The most distinctive residue of this site is an arginine, a long, positively charged side chain on a helix of the target, which the antibody meets with an acidic side chain and with greasy ones. The target is a hemerythrin domain-containing protein from an unclassified Nocardioides, and the binder is an antibody Fv made of a heavy chain variable domain (HC) and a light chain variable domain (LC). Structures and outcomes here are computed, not measured, and no experiment stands behind any statement about binding.

Target sequence: MNEAPRDTTLAATTPMEALEREHQEVDAGLEYFVAHGIAGAPQLRTALAALRRHIFVEEECLFPMLQDPALRMPLFVMLTEHRDLWRTMEEIDAALDGEGSSDRLQALGRTLLAQLDRHNSKEEPIIYAHAATSLPPEAAASLTETIATIEVPAGWSPATDD

Starting binder, HC and LC: VH: EVQLVESGPGLVKPSETLSLTCTVSRFSIRRLYWTWIRQPPGKGLEWIGGINSVGITSYSSWAKSRVTISVDTSKNQFSLKLSSVTAADTAVYYCARLGPIDGYYIWQFALWGQGTLVTVSS VL: DIQMTQSPSSLSASVGDRVTITCQSIKSISFNSLGWYQQKPGKAPKLLIYEASSLQSGVPSRFSGSGSGTDFTLTISSLQPEDFATYYCAGIDFNTGRATFGQGTKVEIK

Structure prediction before any mutation:
């Protein structure tokens, strides 16, 4: 048995690795829904809840700690894309609650996946890579606890342009 | 349909400040990235700079010392000031917006104003 | 800043010709943040291609883009009368928000 790698790997997960894992889990849930249609609605709902919480953690916990001027434009782009993701999730919720067709719901799921691909492909190598080297150990530990425990306040949403 | 319209004086004297405004209709300037691009007669396009809704600016290397871009959210406008102009600053000035394309924020100038000619002459 | 070199600066072609225009950057263009624009006299530029190879809605399929990193190409597979114009590439740096246009390629009727 190869004992050290399994336990050490799980215990040493960084906050950035945890956030990247959340990206993969959201993608998997959406892909399941797109592949299985309405039978995958529970996985879709779970993915949407996870994505909303993920955005909340980034905007209220991670991004405020990133003060390097070199990140100003990248962070602005991330915030802009979070608003687009949120809007698409609201359309999905409306389609789930209303008379939306299965075809429209599937198209929205594919749209959200494409939005996430563009978003995550920039966020991981720029924002997460920078944070992984620049956050003090105490801040990283606090973020890890936050990722594990924080609840999204009722009524929270990404900042509006008003 | 979202529209961008440049306005300002068409004639500016050398050494004075060129001042232009871009008015945005049917879209809130409180989002996205808003830019100025110019084109001297018979020459190519030249990016000047941009500003987001919270006032973060980016300028081309030549523009830093002479250019100020600002936003007025109450009027849904953004503006360009270019100081100490010379004849070399004679150009058509365009305002433009990055994205969106098909619901995605895409890094390209998807929307342009029609442009306004500014002549620098005595 | 991104520096873009576009080639050729001008060309003459006939209707039906295949036209190829290249754009080179000194720095690699991250996230395929490279676009192609068409400009006719007295008009604002029009976006044709984004993300190096994606066709903008309403643009004819005879236009195509390819390339990545530092080398990019715009191809018009069969030149039409309305395609006589000047073409620009533009690279945008995600990290700084700075952009640079190539110097342009004028496509003229032979």
């Amino acid at each position: 048995m190869n004992e050290a790698p399994r336990d050490t790997t799980l215990a040493a997960t960084t906050p950035m690795e945890a956030l990247e894992r959340e990206h993969q889990e959201v993608d998997a849930g959406l892909e399941y829904f797109v592949a299985h249609g309405i039978a995958g609605a529970p996985q879709l709902r779970t993915a949407l809840a996870a994505l909303r919480r993920h955005i909340f953690v980034e905007e209220e916990c991670l991004f405020p700690m990133l003060q390097d001027p070199a990140l100003r434009m990248p962070l602005f782009v991330m915030l802009t894309e979070h608003r687009d993701l949120w809007r698409t999730m609201e359309e999905i919720d409306a389609a789930l609650d209303g008379e939306g067709s299965s075809d429209r719901l599937q198209a929205l799921g594919r749209t959200l996946l494409a939005q996430l691909d563009r978003h995550n492909s920039k966020e991981e190598p720029i924002i997460y890579a920078h944070a992984a080297t620049s956050l003090p150990p105490e801040a990283a530990a606090s973020l890890t606890e936050t990722i594990a425990t924080i609840e999204v306040p009722a009524g929270w949403s990404p900042a509006t342009d008003d | 349909e979202v529209q961008l319209v440049e306005s300002g004086p068409g004639l500016v004297k050398p050494s004075e400040t060129l001042s232009l405004t871009c008015t945005v209709s049917r879209f809130s300037i409180r989002r996205l990235y808003w830019t100025w691009i110019r084109q001297p007669p018979g020459k190519g396009l030249e990016w000047i700079g941009g500003i987001n809704s919270v006032g973060i600016t980016s300028y081309s290397s030549w523009a830093k010392s002479r250019v100020t871009i600002s936003v007025d959210t109450s009027k849904n406008q953004f503006s360009l000031k270019l100081s100490s102009v010379t004849a070399a600053d004679t150009a058509v000035y365009y305002c433009a917006r990055l994205g969106p394309i098909d619901g995605y924020y895409i890094w390209q100038f998807a929307l342009w104003g029609q442009g306004t000619l500014v002549t620098v002459s005595s | 800043d991104i520096q873009m070199t576009q080639s050729p600066s001008s060309l003459s072609a006939s209707v039906g010709d295949r036209v190829t225009i290249t754009c080179q950057s000194i720095k690699s263009i991250s996230f395929n943040s490279l676009g192609w624009y068409q400009q006719k006299p007295g008009k604002a530029p029009k976006l044709l291609i984004y993300e190096a190879s994606s066709l903008q809605s309403g643009v004819p399929s005879r236009f195509s883009g390819s390339g990545s990193g530092t080398d990019f190409t715009l191809t018009i597979s069969s030149l039409q009368p309305e395609d006589f114009a000047t073409y620009y590439c533009a690279g945008i740096d995600f990290n700084t928000g700075r952009a640079t246009f190539g110097q342009g390629t004028k496509v003229e009727i032979k």

Numbering runs sequentially along each chain. Binder residues carry the label HC or LC; all others belong to the target. The arginine is R118. In the starting model LC E51 forms a salt bridge with it, while HC Y104 and HC I106 pack against it. Around it lies a mostly helical surface that mixes hydrophobic residues (M73, P74, F76, V77, I126) with charged ones (R72, E81, R83, D84, R87, K122), and a loop residue, D161, lies by the first heavy chain loop. Each mutant below is built on the parent sequence, meaning the best design up to that point, and is compared with it.

The first mutant joins HC R30→I with LC F31→S. Predicted binding to the target is what is examined, and the result is a large loss relative to the parent sequence. In the parent, HC R30 in CDR-H1 hydrogen-bonds through its side chain to the backbone of D161, and LC F31 in CDR-L1 packs on S121, K122, P125 and I126. The model finds no trustworthy placement for the mutant, so its new contacts cannot be read. Isoleucine cannot make the arginine's hydrogen bond and serine offers far less surface than phenylalanine, which probably matters, though the pair does not show which change costs more. The parent stays.

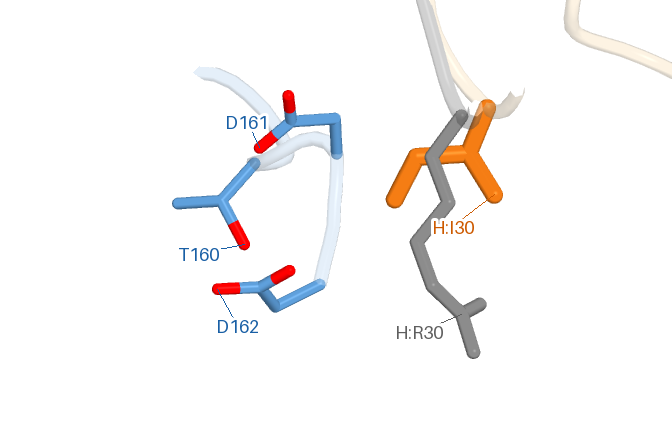
HC R30→I, laid onto the parent's pose, with the old side chain gray, the new one orange and target residues T160, D161 and D162 blue. These views use one predicted model apiece and draw its polar contacts as dashes; some don't hold up in repeat predictions, and the text doesn't count them.

HC Y33→E / LC F94→Q is flagged as a large possible loss of affinity, by prediction. HC Y33 in CDR-H1 packs on M73; LC F94 in CDR-L3 packs on P74, V77, K122 and I126. Again the model gives no dependable pose. Both mutations put a polar or charged group where an aromatic ring faced largely hydrophobic residues, a likely mismatch, but the two effects cannot be separated. The parent is unchanged.

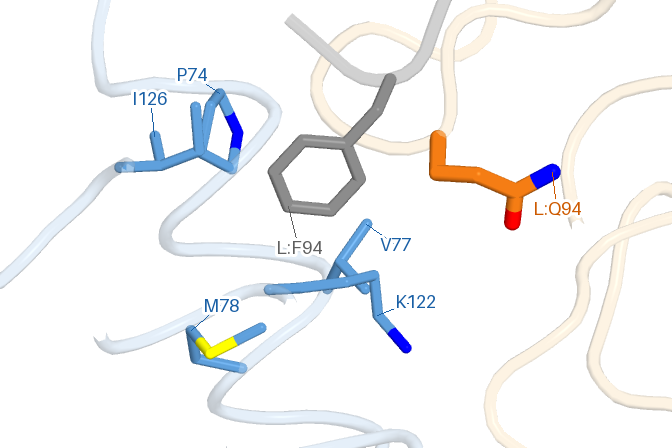
LC F94→Q, laid onto the parent's pose, with target residues P74, V77, M78, K122 and I126.

Judged against the parent sequence, LC N95→W / LC G97→M is predicted to confer diminished binding to the target. Both positions lie in CDR-L3, where the parent's N95 only grazes A70, M73, P74 and I126, and G97 only grazes M73. In the mutant, W95 packs on L71, P74 and I126, M97 packs on M73 and V77, and HC I56 adds a contact with M73. Contact has grown, yet the prediction falls, and the contacts do not say why. The parent is kept.

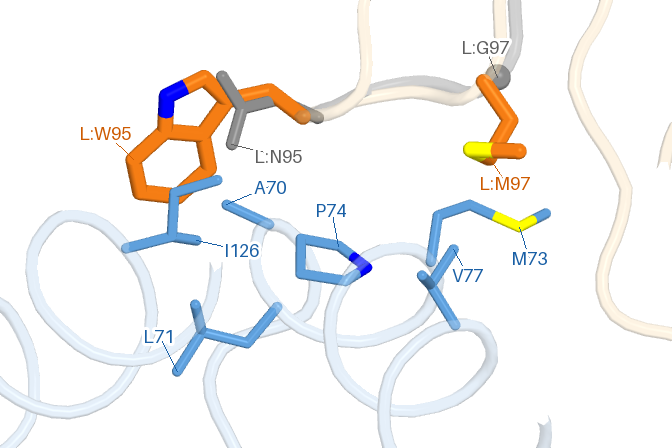
LC N95→W and LC G97→M, with target residues A70, L71, M73, P74, V77 and I126.

The HC L32→F form of the binder is predicted to grip the target much less tightly. L32 belongs to CDR-H1 and has only slight contact with F76 and T80. Phenylalanine is also hydrophobic but larger, and with it the model loses any clear pose. The added bulk may be hard to accommodate, but without a reliable structure this remains a guess. The parent carries on as before.

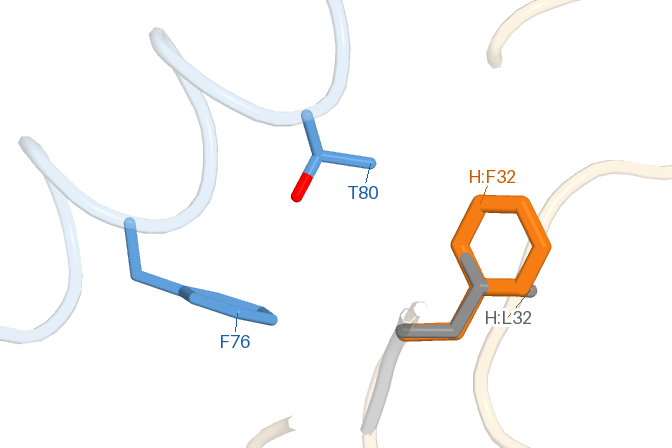
HC L32→F, laid onto the parent's pose, with target residues F76 and T80.

The predicted affinity conferred by HC Y104→F exceeds that of the parent sequence. In CDR-H3, Y104 packs on A114 and R118; F104 keeps both and also packs on Q115. The mutation removes one hydroxyl and leaves the ring. A less polar ring probably suits a surface that includes A114. This mutation stands alone, so the predicted gain belongs to it, and F104 passes into the parent.

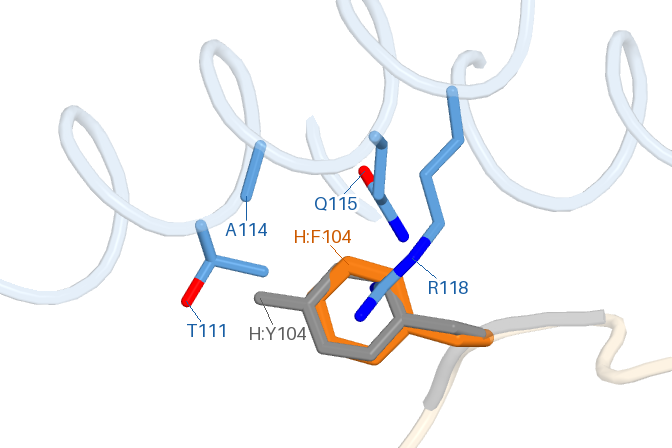
HC Y104→F, with target residues T111, A114, Q115 and R118.

For HC W107→I, predicted binding to the target is again what is examined, and the result is a loss relative to the parent sequence. W107, in CDR-H3, packs on M73 and V77, while I107 holds no lasting contact with the target. Isoleucine is hydrophobic too, so the likely shortfall is size: it is too small to cover what the indole covers. W107 remains in the parent.

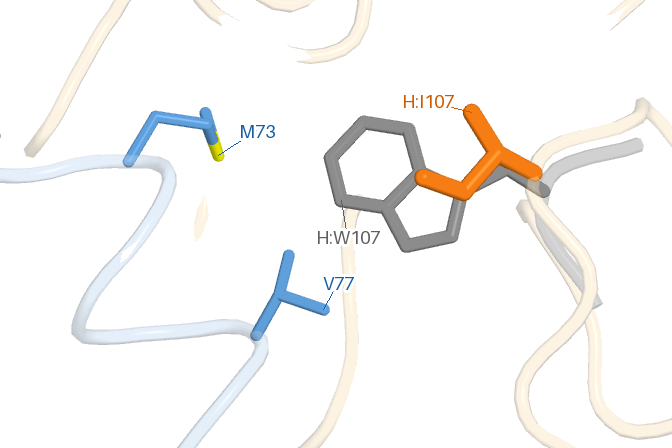
HC W107→I, with target residues M73 and V77.

The flag on LC F31→N is a large possible affinity loss, as predicted. Here position 31 of CDR-L1 changes alone. The phenylalanine packs on S121, K122, P125 and I126; the asparagine hydrogen-bonds to S121 and packs on K122 only, while neighboring LC N95 picks up I126. One hydrogen bond seems a poor exchange for the hydrophobic cover over P125 and I126. F31 stays.

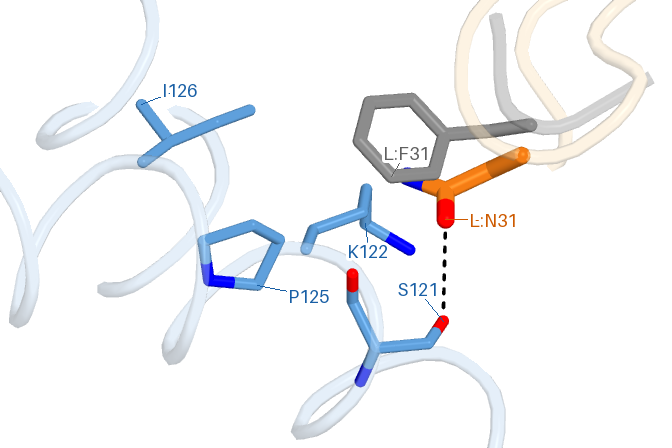
LC F31→N, with target residues S121, K122, P125 and I126.

Judged against the parent sequence, HC N52→P / HC I56→D is expected to confer diminished binding to the target. Both residues sit in CDR-H2. P52 still packs on F76, as N52 does, and D56 still packs on R72, adding a salt bridge to it. An acid beside an arginine is sound chemistry on paper, yet the prediction drops. The listed contacts do not explain this, and the fault cannot be assigned to either mutation. The parent holds.

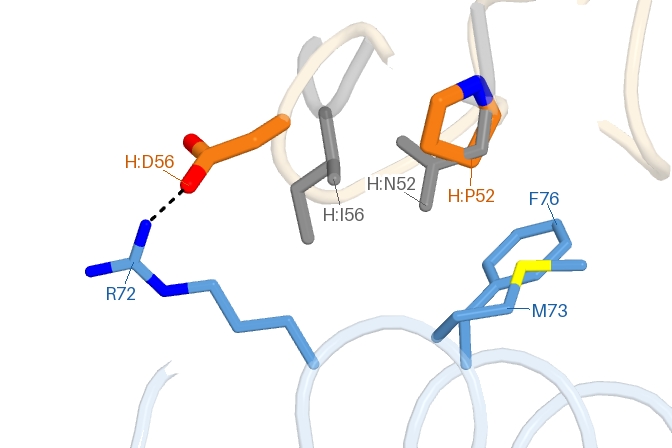
HC N52→P and HC I56→D, with target residues R72, M73 and F76.

The HC Y33→R / HC F104→R form of the binder is predicted to grip the target much less tightly. Y33 packs on M73, and F104 on A114, Q115 and R118. The model reaches no firm pose for the mutant. Two aromatic rings give way to two positive charges, one of them placed where R118 is already positive, so repulsion is a plausible contributor. The pair leaves the individual costs unknown, and the parent is retained.

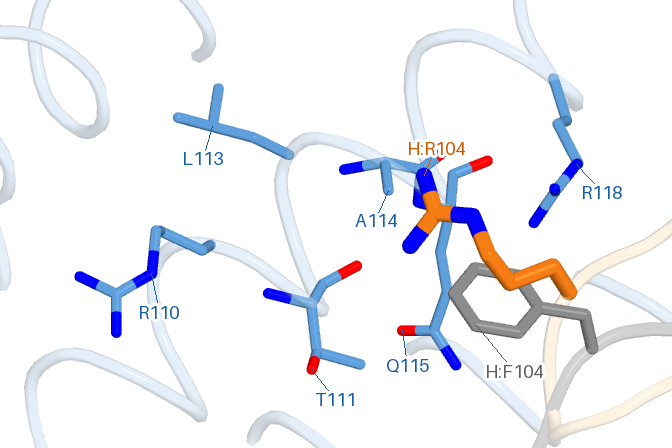
HC F104→R, laid onto the parent's pose, with target residues R110, T111, L113, A114, Q115 and R118.

The predicted affinity conferred by LC S30→L / LC N95→Y exceeds that of the parent sequence. S30, in CDR-L1, has no steady contact with the target, and L30 gains only a light touch on I126. In CDR-L3, N95 makes slight contacts, whereas Y95 packs on P74 and I126. HC R31 also no longer lies close to the like-charged R83. An aromatic ring against P74 and I126 is a reasonable source of the gain, but the mutations arrive together and share the credit. Both enter the parent.

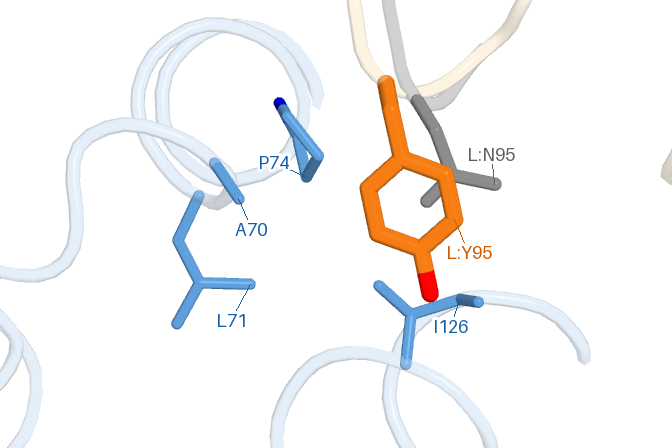
LC N95→Y, with target residues A70, L71, P74 and I126.

With HC L98→D / HC F104→R, predicted binding to the target is examined once more, and the result is a loss relative to the parent sequence. L98, at the start of CDR-H3, has no steady target contact, and neither does D98. R104 packs on Q115 but gives up A114 and sits near R118 with the same charge. HC Y105 gains backbone hydrogen bonds to D84 and R118 while losing its packing on F76. Like charges at R118 probably hurt, although L98→D may contribute. The parent keeps L98 and F104.

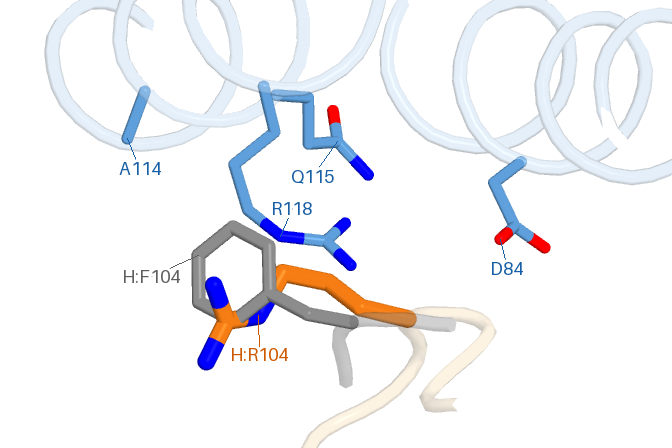
HC F104→R, with target residues D84, A114, Q115 and R118.

LC T96→Y is flagged as a large possible loss of affinity, on prediction alone. T96, in CDR-L3, merely brushes M73; Y96 brushes A70 and M73. Elsewhere HC R30 regains its hydrogen bond to the backbone of D161 and the backbone of HC G103 bonds to Q115, but HC Y105 loses F76, LC Y95 loses P74, and HC R31 again nears R83. These shifts point both ways and do not account for so large a drop. T96 stays.

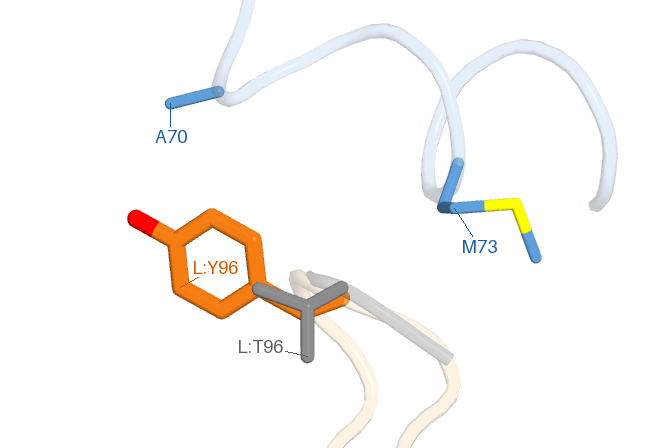
LC T96→Y, with target residues A70 and M73.

Judged against the parent sequence, HC Y105→L / LC F94→L is predicted to confer improved binding to the target. In CDR-H3, Y105 packs on F76, V77 and T80, while L105 packs on E81, D84, L85 and Q115. In CDR-L3, L94 keeps V77 and K122 but drops P74 and I126. HC Y33 and HC W107 both take up F76, though W107 leaves M73, HC F104 leaves Q115, and HC R31 leaves D161 and nears R83. Leucine's compact hydrophobic side chain may fit beside L85, but with two mutations and so much rearrangement, neither earns sole credit. Both join the parent.

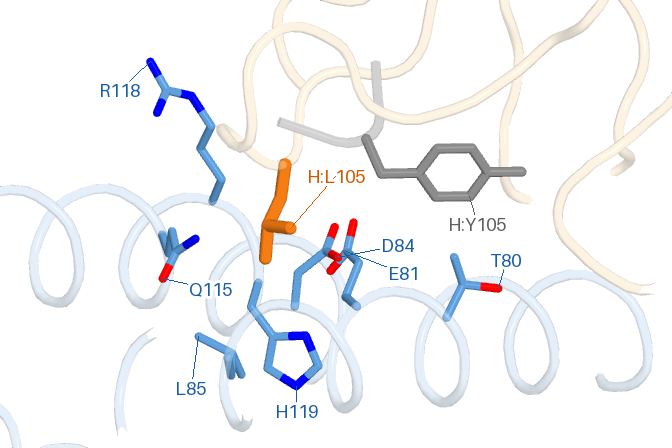
HC Y105→L, with target residues T80, E81, D84, L85, Q115, R118 and H119.

The HC F104→Y / HC L105→S form of the binder is predicted to grip the target about as tightly as the parent. In this parent F104 packs on T111, and Y104 does the same. S105 keeps only E81 from leucine's packing, but its side chain hydrogen-bonds to the backbone of Q115 and its own backbone bonds to K122. The new hydrogen bonds may offset the lost hydrophobic contact. With no gain predicted, the parent keeps F104 and L105.

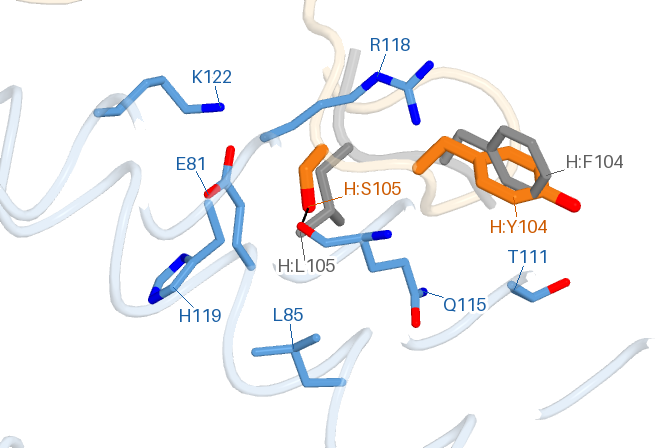
HC F104→Y and HC L105→S, with target residues E81, L85, T111, Q115, R118, H119 and K122.

The predicted affinity conferred by HC S28→K / HC P100→G trails that of the parent sequence by a wide margin. Residue 28, in CDR-H1, has no steady target contact as serine or as lysine. P100, in CDR-H3, packs on T80; G100 does not. HC L105 moves onto T80 and leaves L85 and Q115, and HC I56 loses M73. Glycine has no side chain to pack and makes a backbone more flexible, which may loosen the loop, though lysine's share is unknown. The parent is unaltered.

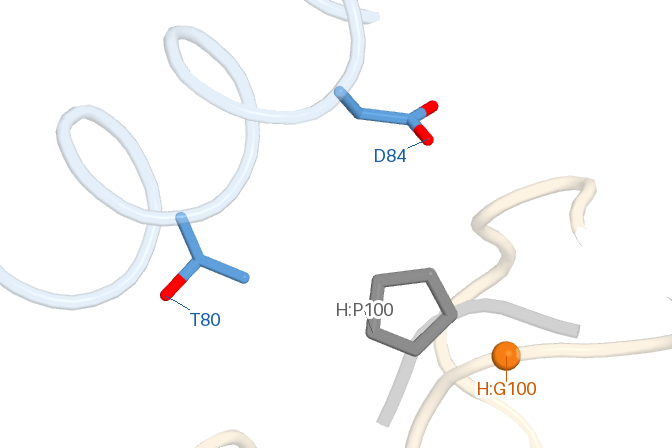
HC P100→G, with target residues T80 and D84.

For HC L105→A, predicted binding to the target is what is examined, and the result is a large loss relative to the parent sequence. L105 packs on E81, D84, L85 and Q115; A105 retains only E81, and HC I56 lets go of M73. Alanine is hydrophobic but short, and it brings no hydrogen bond in compensation, so lost contact is the likely reason. This single mutation shows that, in this parent, the model depends on leucine here. L105 stays.

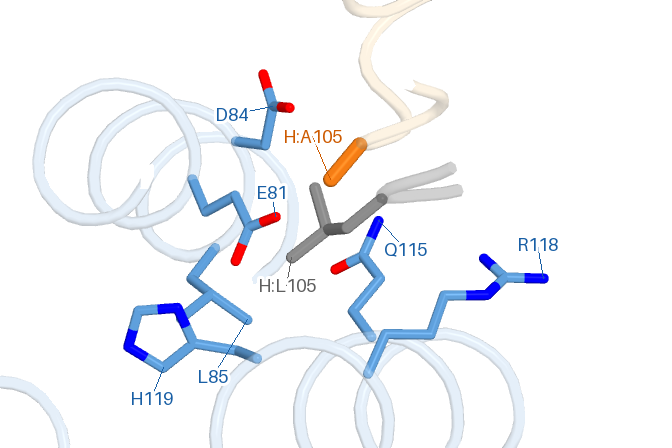
HC L105→A, with target residues E81, D84, L85, Q115, R118 and H119.

The flag on HC R30→W / HC N52→D is a large possible affinity loss, again a prediction. W30 still packs on D161, as R30 does, and HC R31 gains a salt bridge with D161. D52, however, loses the packing that N52 has on F76, while HC I56 leaves M73 and HC L105 leaves L85 and Q115. A charged aspartate is probably a poor partner for F76, but tryptophan's part cannot be excluded. Neither mutation is carried forward.

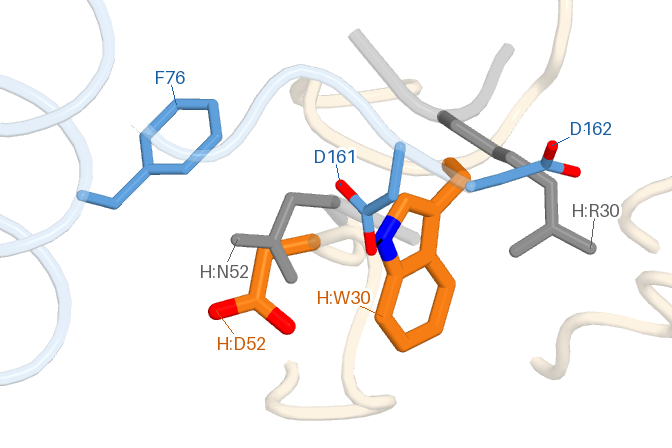
HC R30→W and HC N52→D, with target residues F76, D161 and D162.

The best design overall is therefore the parent that carries HC Y104→F and Y105→L with LC S30→L, F94→L and N95→Y. Its predicted improvement over the starting binder is large, and its interface is modelled with confidence; whether it binds in reality is unknown.

Best binder, HC and LC: VH: EVQLVESGPGLVKPSETLSLTCTVSRFSIRRLYWTWIRQPPGKGLEWIGGINSVGITSYSSWAKSRVTISVDTSKNQFSLKLSSVTAADTAVYYCARLGPIDGFLIWQFALWGQGTLVTVSS VL: DIQMTQSPSSLSASVGDRVTITCQSIKSILFNSLGWYQQKPGKAPKLLIYEASSLQSGVPSRFSGSGSGTDFTLTISSLQPEDFATYYCAGIDLYTGRATFGQGTKVEIK

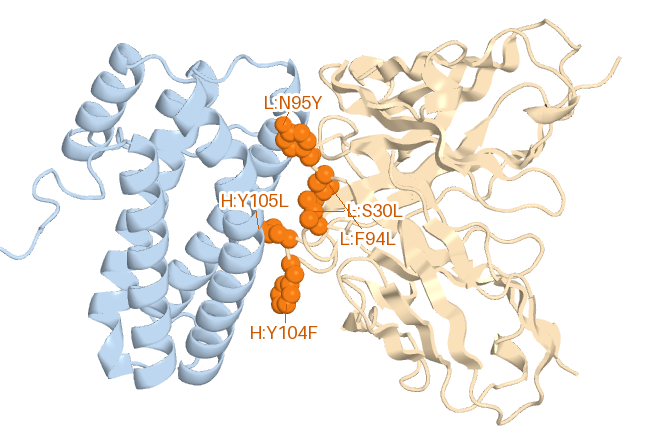
The whole complex, target pale blue and binder pale orange, with the side chains that differ from the starting binder as orange spheres.

What the predictions favor at this target is a hydrophobic and aromatic surface with a few well-placed polar contacts. The firmest lessons come from mutations made alone. LC 31 wants a phenylalanine over S121, K122, P125 and I126, and small polar replacements fare badly. HC 107 wants tryptophan's breadth. HC 105 favors leucine over alanine; serine holds level only alongside F104→Y, where it forms hydrogen bonds. HC 104 favors an aromatic ring, with phenylalanine ahead of tyrosine when tested alone, and both mutants with arginine there, near R118, do worse, though each carries a second mutation. HC 32 and LC 96 are best left as leucine and threonine, for reasons the contacts do not reveal.

Other lessons are softer, because the mutations came in pairs. HC 33 appears to need its tyrosine near M73 and F76, not a charge of either sign. LC 94 seems to accept leucine but not glutamine, and LC 95 tyrosine, while tryptophan there, combined with a methionine at LC 97, does worse. HC R30, N52, I56 and P100 are safest unchanged. LC E51, never varied, supplies the acid that pairs with R118, and the backbone of HC G103 bonds to Q115. Avoid placing positive charge near R118, trimming the large hydrophobic side chains, or assuming that more contact or an added salt bridge must improve the prediction.